# Antibody Fv substitutions against a Colwelliaceae DUF2835 domain-containing protein

Target sequence: MKYYFSLYISREDFMPYYTGRVSTVVTRATNGQRVQFPAMYLRKFMTNSGVKGHFCLETDNNKFISLEKI

Starting Fv, numbered sequentially along each chain: VH: EVQLVESGGGLVQPGGSLRLSCAASGFTFSSHPMTWVRQAPGKGLEWVSVIGQDGSTHYADSVKGRFTISRHNSKNTLFLQMNSLRAEDTAVYYCARSQIGRQFDVWGQGTTVTVSS VL: DIQMTQSPSSLSASVGDRVTITCRASQSVDFFLNWYQQKPGKAPKLLIFAASYRHTGAPSRFSGSGSGTDFTLTISSLQPEDFATYYCQQDDYDYLVTFGQGTKLEIK

Computed backbone of the complex, before any changes:
Amino acid sequence: MKYYFSLYISREDFMPYYTGRVSTVVTRATNGQRVQFPAMYLRKFMTNSGVKGHFCLETDNNKFISLEKI
Amino acid sequence: EVQLVESGGGLVQPGGSLRLSCAASGFTFSSHPMTWVRQAPGKGLEWVSVIGQDGSTHYADSVKGRFTISRHNSKNTLFLQMNSLRAEDTAVYYCARSQIGRQFDVWGQGTTVTVSS
Amino acid sequence: DIQMTQSPSSLSASVGDRVTITCRASQSVDFFLNWYQQKPGKAPKLLIFAASYRHTGAPSRFSGSGSGTDFTLTISSLQPEDFATYYCQQDDYDYLVTFGQGTKLEIK
Repeated sequence: MKYYFSLYISREDFMPYYTGRVSTVVTRATNGQRVQFPAMYLRKFMTNSGVKGHFCLETDNNKFISLEKI
Repeated sequence: EVQLVESGGGLVQPGGSLRLSCAASGFTFSSHPMTWVRQAPGKGLEWVSVIGQDGSTHYADSVKGRFTISRHNSKNTLFLQMNSLRAEDTAVYYCARSQIGRQFDVWGQGTTVTVSS
Repeated sequence: DIQMTQSPSSLSASVGDRVTITCRASQSVDFFLNWYQQKPGKAPKLLIFAASYRHTGAPSRFSGSGSGTDFTLTISSLQPEDFATYYCQQDDYDYLVTFGQGTKLEIK
């Protein structure tokens, strides 16, 4: 199952994930569905400018498969 | 309260083996990468190995092929199997908890390994 | 392999001084740079993460700055308890973690 969404998170705003205070990202896909995934998978997209872009989350039976920037 | 306690250090001859343990408490152990860092007497910190939440492992070149990191999540325990020990492996060995940014926010007190004839 | 080089290797300073320690990476590490304080016989303590964020409990006199390859730890007014060795560390998520060789800060 694939879900598409946008993230525009400043560096300061991703710090709860970065420090482990919040372990799960919750956001809303373009189809209106609420999606969540482990925050560890944001790490490769974190930059000095924050996390910015459009993403595709792939799952199988509610298990994480991949998160890619599109 | 978050704690890490290392054990299993001691005196061993070159070519010998030791297994270090690190008992974790006060946090969800399975949700964090875990790391070994060592410090030779009078020297700086040297990263040794990391094991991810998914069981993936990475090693410093100085120990690759000789050391094996592992974890037992149901027992909240991190291990370092050290084989073919050399004098330059003499150090205090710390275990540390990592966050997703790989900052080491909790450290144990360390266990001492001495490799000498 | 990303090498981390600290400067100076040691320095002497007085209580109340402003102290600056630098760390240079051999390749860009973006902002993925951490600072630790270690006192003799003790485990290191995390002071600064992500180049410039103070860890919980780090005194406000400690600040970090920089990105890319050049990073600085600053102590704005040195206190007696700040005499220690300081390490920078790059946090390579997918590859290799390395520390700088350390900077020993001694009382003058």

All structures and binding outcomes here come from computed predictions of the interface, not from measurement.

## VL p.Asp30Asn, p.Phe49Ala and p.Tyr53Leu

In the starting design, the initial template, VL Asp30 grazes target Met46, Thr47 and Asn48, framework Phe49 rests against target Tyr18 and Thr19, and Tyr53 meets target Met15. The modelled interface deteriorates sharply. The mutant has no reliable pose; losing two aromatic surfaces may matter, but the substitutions cannot be judged separately.

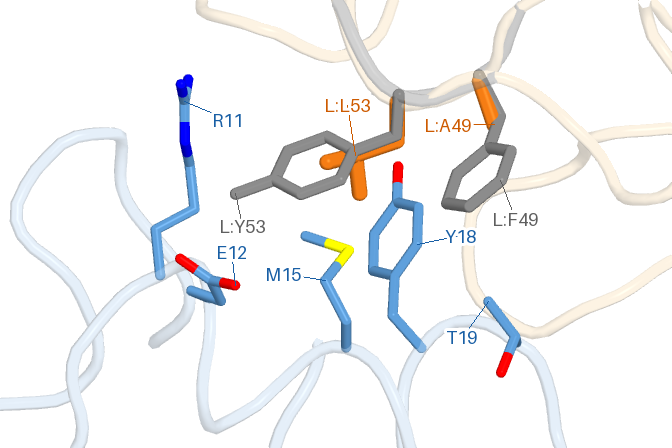
VL p.Tyr53Leu and p.Phe49Ala, overlaid on the template's pose near target Met15, Tyr18 and Thr19, with old side chains gray, new ones orange and target residues blue. In every panel, a dashed line is a polar contact in that particular model; a bond that most other predictions lack is treated as absent in the text.

## VL p.Phe49Tyr and p.Tyr53Gln

This mutant adds a hydroxyl to the ring beside target Tyr18 and Thr19 and replaces the ring on target Met15 with an amide. It ranks worse. Its placement is uncertain, though both substitutions add polarity where nonpolar contact may be preferred.

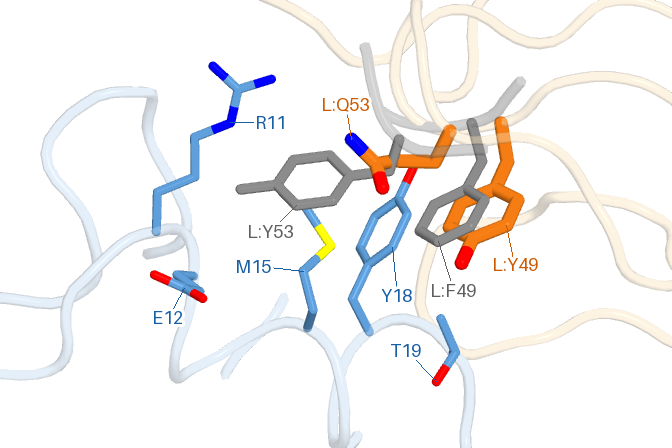
VL p.Phe49Tyr and p.Tyr53Gln near target Met15, Tyr18 and Thr19.

## VL p.Phe31Tyr, p.Phe32Val and p.Ser52Glu

In CDR-L1, Phe31 lies among target Arg11, Phe14, Tyr18, Met46, Thr47 and Asn48, while Phe32 touches target Tyr18, Arg43 and Met46. VL Ser52 only brushes target Arg11. The mutant falls far behind in the prediction. No dependable pose emerges; disturbing the paired rings is a plausible but unisolated cause.

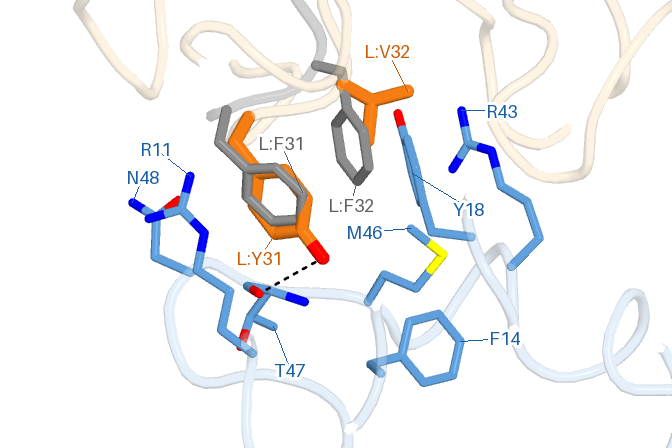
VL p.Phe31Tyr and p.Phe32Val beside target Phe14, Tyr18, Arg43 and Met46.

## VL p.Ala50Val

Ala50 of CDR-L2 sits against target Tyr18. With valine there, the modelled interaction gets weaker. Val50 keeps that contact and forms a backbone hydrogen bond to target Arg11, and VH gains contacts with target Phe14, Met40 and Arg43. However, VL Phe31 loses target Phe14, suggesting that the branched side chain shifts the fit unfavorably.

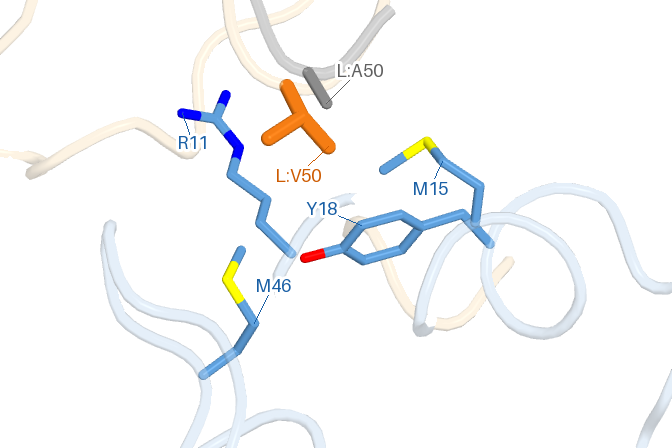
VL p.Ala50Val with target Arg11, Met15, Tyr18 and Met46.

## VL p.Phe31Trp

Tryptophan alone replaces the phenyl ring lodged between target Phe14, Tyr18 and the Met46–Asn48 loop. By the model, this mutant is much less likely to bind. It cannot be placed with confidence, and the site may be too closely fitted to phenylalanine to accept an indole.

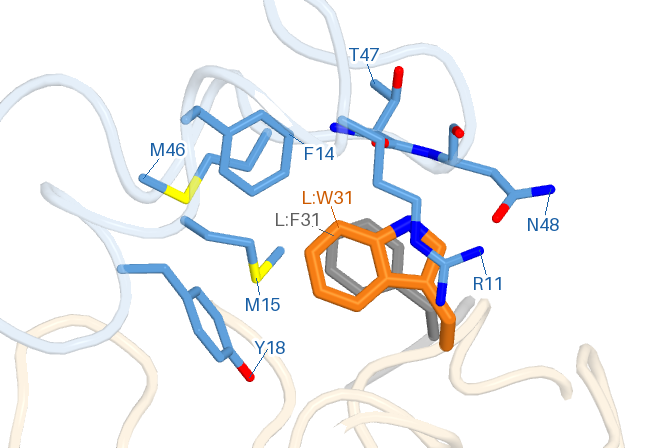
VL p.Phe31Trp among target Arg11, Phe14, Tyr18 and Met46–Asn48.

## VH p.Gln99His

Gln99 of CDR-H3 touches target Thr19 and hydrogen-bonds to its backbone. The ranking is essentially unchanged, and the starting design remains the template. Histidine preserves both interactions and reaches target Gly20, while VH Gln103 loses its packing against target Tyr18. The position seems tolerant.

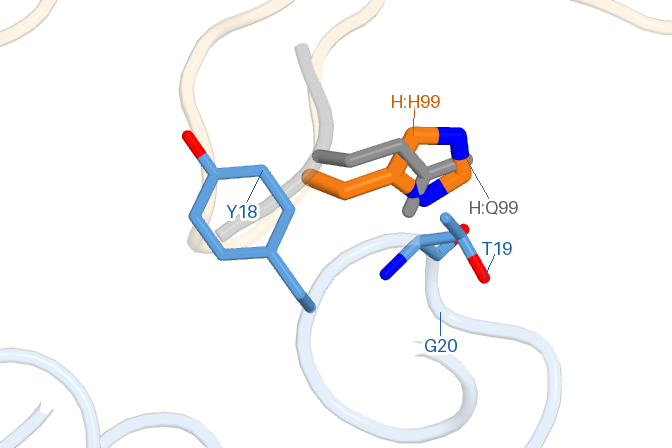
VH p.Gln99His beside target Tyr18, Thr19 and Gly20.

## VL p.Asp30Ala and p.Tyr53His

These substitutions remove the carboxylate near target Met46–Asn48 and put a smaller, more polar ring at the target Met15 contact. The mutant ranks far worse. Without a trustworthy pose, the loss could reflect either the missing charge or poorer coverage of the methionine.

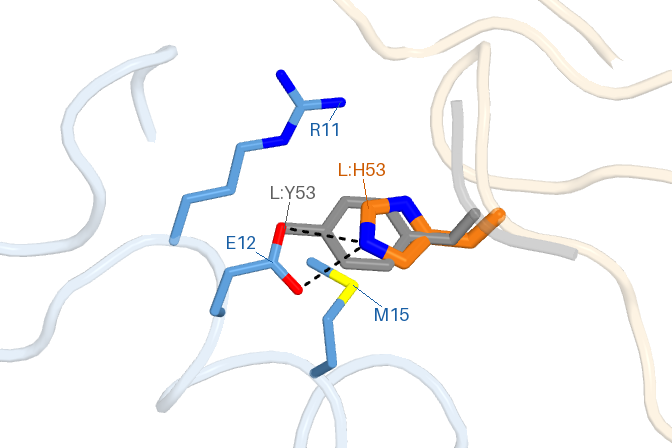
VL p.Tyr53His near target Arg11, Glu12 and Met15.

## VL p.Ser52Asp

Ser52 of CDR-L2 makes only glancing contact with target Arg11. With aspartate, the modelled interface improves, and this mutant becomes the template. Asp52 forms a salt bridge with the arginine, so charge pairing probably explains the gain. Glutamate here was accompanied by two CDR-L1 substitutions, leaving its own effect unknown.

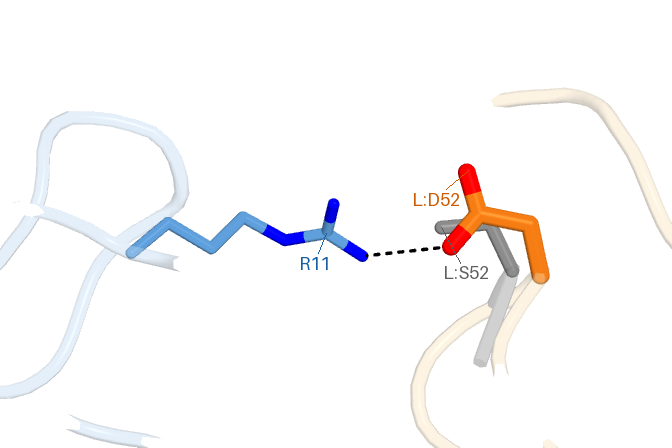
VL p.Ser52Asp and target Arg11.

## VL p.Phe31Leu

In the new template, VL Phe31 contacts target Arg11, Phe14, Thr47 and Asn48. Leucine makes the modelled interaction much weaker. The pose is unresolved, but with both smaller and larger replacements faring badly, the site appears to need phenylalanine's shape as well as its hydrophobicity.

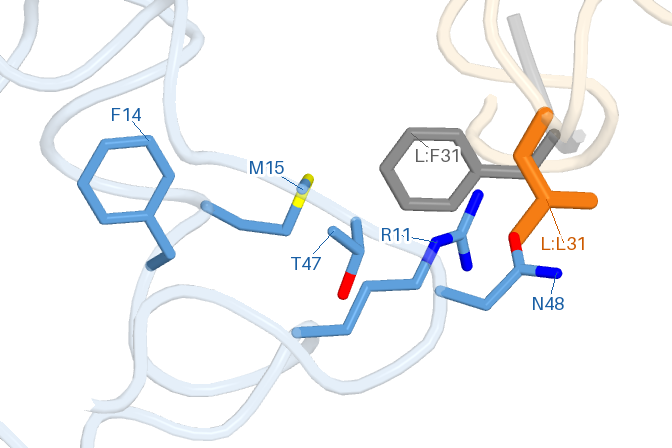
VL p.Phe31Leu with target Arg11, Phe14, Thr47 and Asn48.

## VL p.Tyr93Asp

Tyr93 of CDR-L3 leans on target Arg43 and Lys44. The mutant comes out level in the prediction and is not retained. Asp93 forms a salt bridge to Arg43 and still touches Lys44, while VL Phe31 regains target Tyr18. The new charge pair may add little because VL Asp91 already engages Arg43.

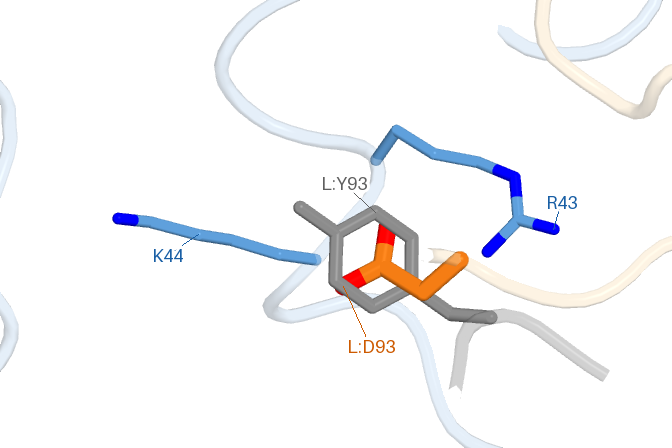
VL p.Tyr93Asp beside target Arg43 and Lys44.

## VH p.Gln103Ile and VL p.Asp30Thr

VH Gln103 lies against target Tyr18, and VL Asp30 now touches target Asn48 and hydrogen-bonds to its backbone. The modelled interface deteriorates markedly. No credible pose is available. Every mutant lacking Asp30 has fallen far behind, which suggests that it matters, although each carries other substitutions too.

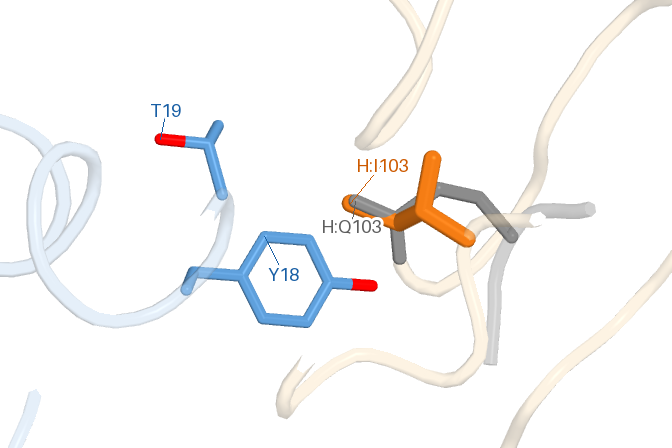
VH p.Gln103Ile near target Tyr18 and Thr19.

## VH p.Gly52Thr and p.Gln99Pro

Gly52 of CDR-H2 has no persistent target contact, and Gln99 rests on target Thr19. The mutant comes out ahead in the prediction, and both substitutions enter the template. Thr52 likewise makes no lasting contact, Pro99 keeps Thr19, and VL Phe31 picks up target Tyr18. Restricting loop flexibility could help, but the contacts do not show which substitution is responsible.

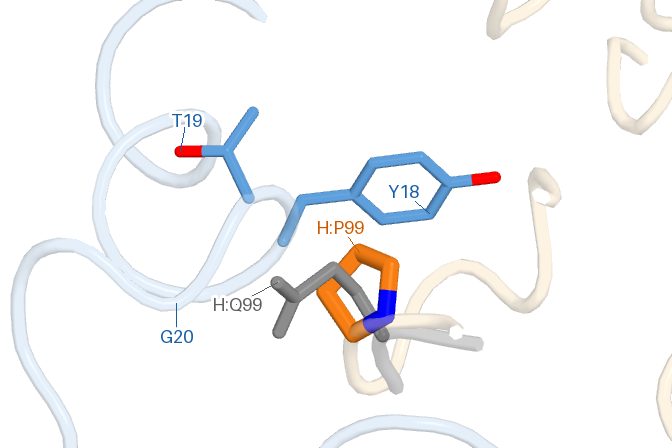
VH p.Gln99Pro with target Tyr18, Thr19 and Gly20.

## VH p.Arg102Leu, VL p.His55Gln and p.Tyr93Gly

VH Arg102 skims target Arg43, VL His55 has no stable target contact, and VL Tyr93 touches target Lys44. By the model, the mutant is more likely to bind, and it becomes the template.

Leu102 and Gln55 make no sustained contact, and Gly93 just reaches Arg43. Elsewhere, VH Asp54 gains contact with target Met40 and a hydrogen bond to target Tyr41, while VL Phe49 loses target Tyr18. Removing a positive charge near Arg43 may relieve repulsion, though the gain belongs to the substitutions jointly.

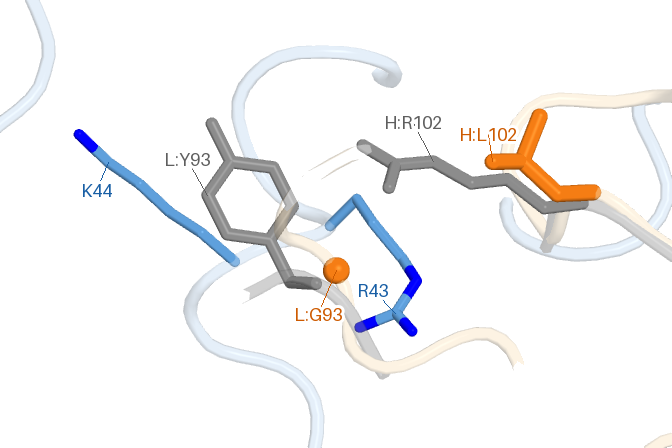
VL p.Tyr93Gly and VH p.Arg102Leu near target Arg43 and Lys44.

## VH p.Ile100Thr

Ile100 of CDR-H3 nestles against target Tyr17, Tyr18 and Met40. Threonine ranks worse. It keeps Tyr18 and reaches target Arg43 but gives up Tyr17 and Met40, and VH Gly101 loses its backbone hydrogen bond to Tyr18. The smaller, polar side chain probably fills this hydrophobic site poorly.

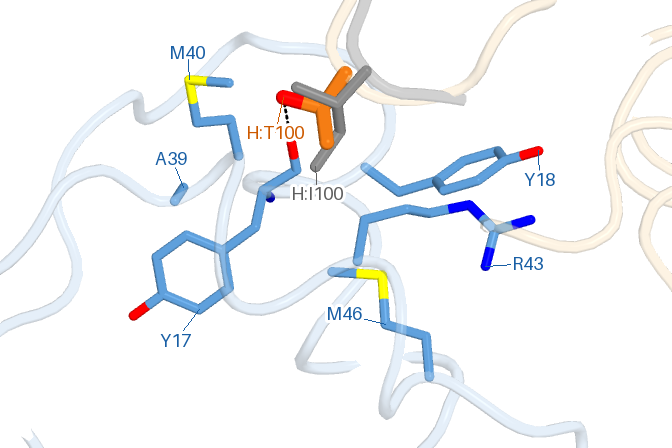
VH p.Ile100Thr among target Tyr17, Tyr18, Met40 and Arg43.

## VH p.Ile100Tyr

Tyrosine replaces the same isoleucine against target Tyr17, Tyr18 and Met40. The modelled interaction gets far weaker. Tyr100 touches target Ala39 and Met40 but neither target tyrosine. VH Asp54 loses target Met40 and Tyr41, and VL Asp30 no longer lies against target Asn48. The ring is probably too bulky, displacing both chains.

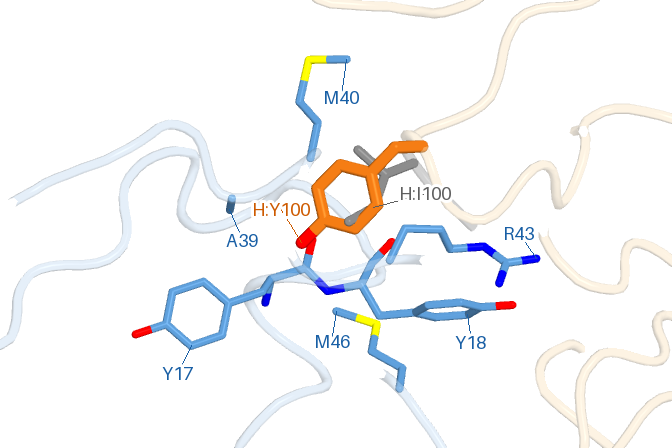
VH p.Ile100Tyr among target Tyr17, Tyr18, Ala39 and Met40.

## The resulting design

The best design combines VH p.Gly52Thr, p.Gln99Pro and p.Arg102Leu with VL p.Ser52Asp, p.His55Gln and p.Tyr93Gly. It ranks far better than the starting Fv, with moderate confidence in its predicted interface.

Final sequence: VH: EVQLVESGGGLVQPGGSLRLSCAASGFTFSSHPMTWVRQAPGKGLEWVSVITQDGSTHYADSVKGRFTISRHNSKNTLFLQMNSLRAEDTAVYYCARSPIGLQFDVWGQGTTVTVSS VL: DIQMTQSPSSLSASVGDRVTITCRASQSVDFFLNWYQQKPGKAPKLLIFAADYRQTGAPSRFSGSGSGTDFTLTISSLQPEDFATYYCQQDDGDYLVTFGQGTKLEIK

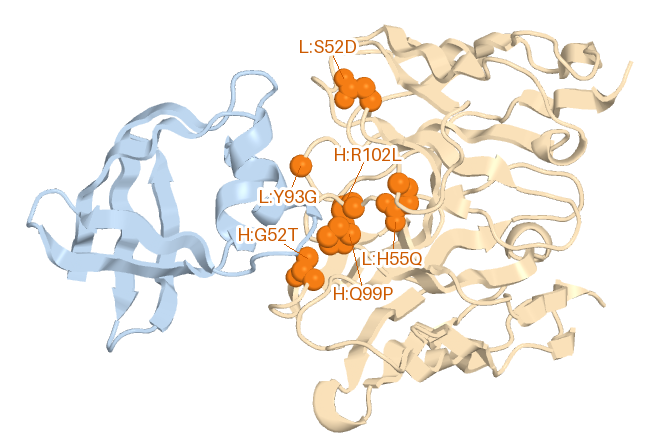
The final complex, with the target pale blue, the binder pale orange and side chains differing from the start as orange spheres.

## What the target wants from a binder

The predictions favor a closely fitted nonpolar core. VL position 31 needs phenylalanine against target Phe14 and the Thr47–Asn48 loop, and VH 100 prefers a medium aliphatic side chain, isoleucine, against target Tyr17, Tyr18 and Met40. VL 50 does better with alanine than valine. VL Phe32, Phe49 and Tyr53 cover target Tyr18, Thr19 and Met15 respectively and seem worth keeping, although none is tested alone.

Around this core, the predictions favor acidic residues: VL Asp52 pairs with target Arg11, VL Asp91 with target Arg43, and VL Asp30 and VH Asp54 hydrogen-bond to target Asn48 and Tyr41. Only Asp52 has an isolated benefit, and a further acid at VL 93 brings no gain. That position and VH 99 accept varied side chains. The changes to avoid are resizing the core residues, making them more polar and, more tentatively, removing VL Asp30 or placing positive charge beside target Arg43.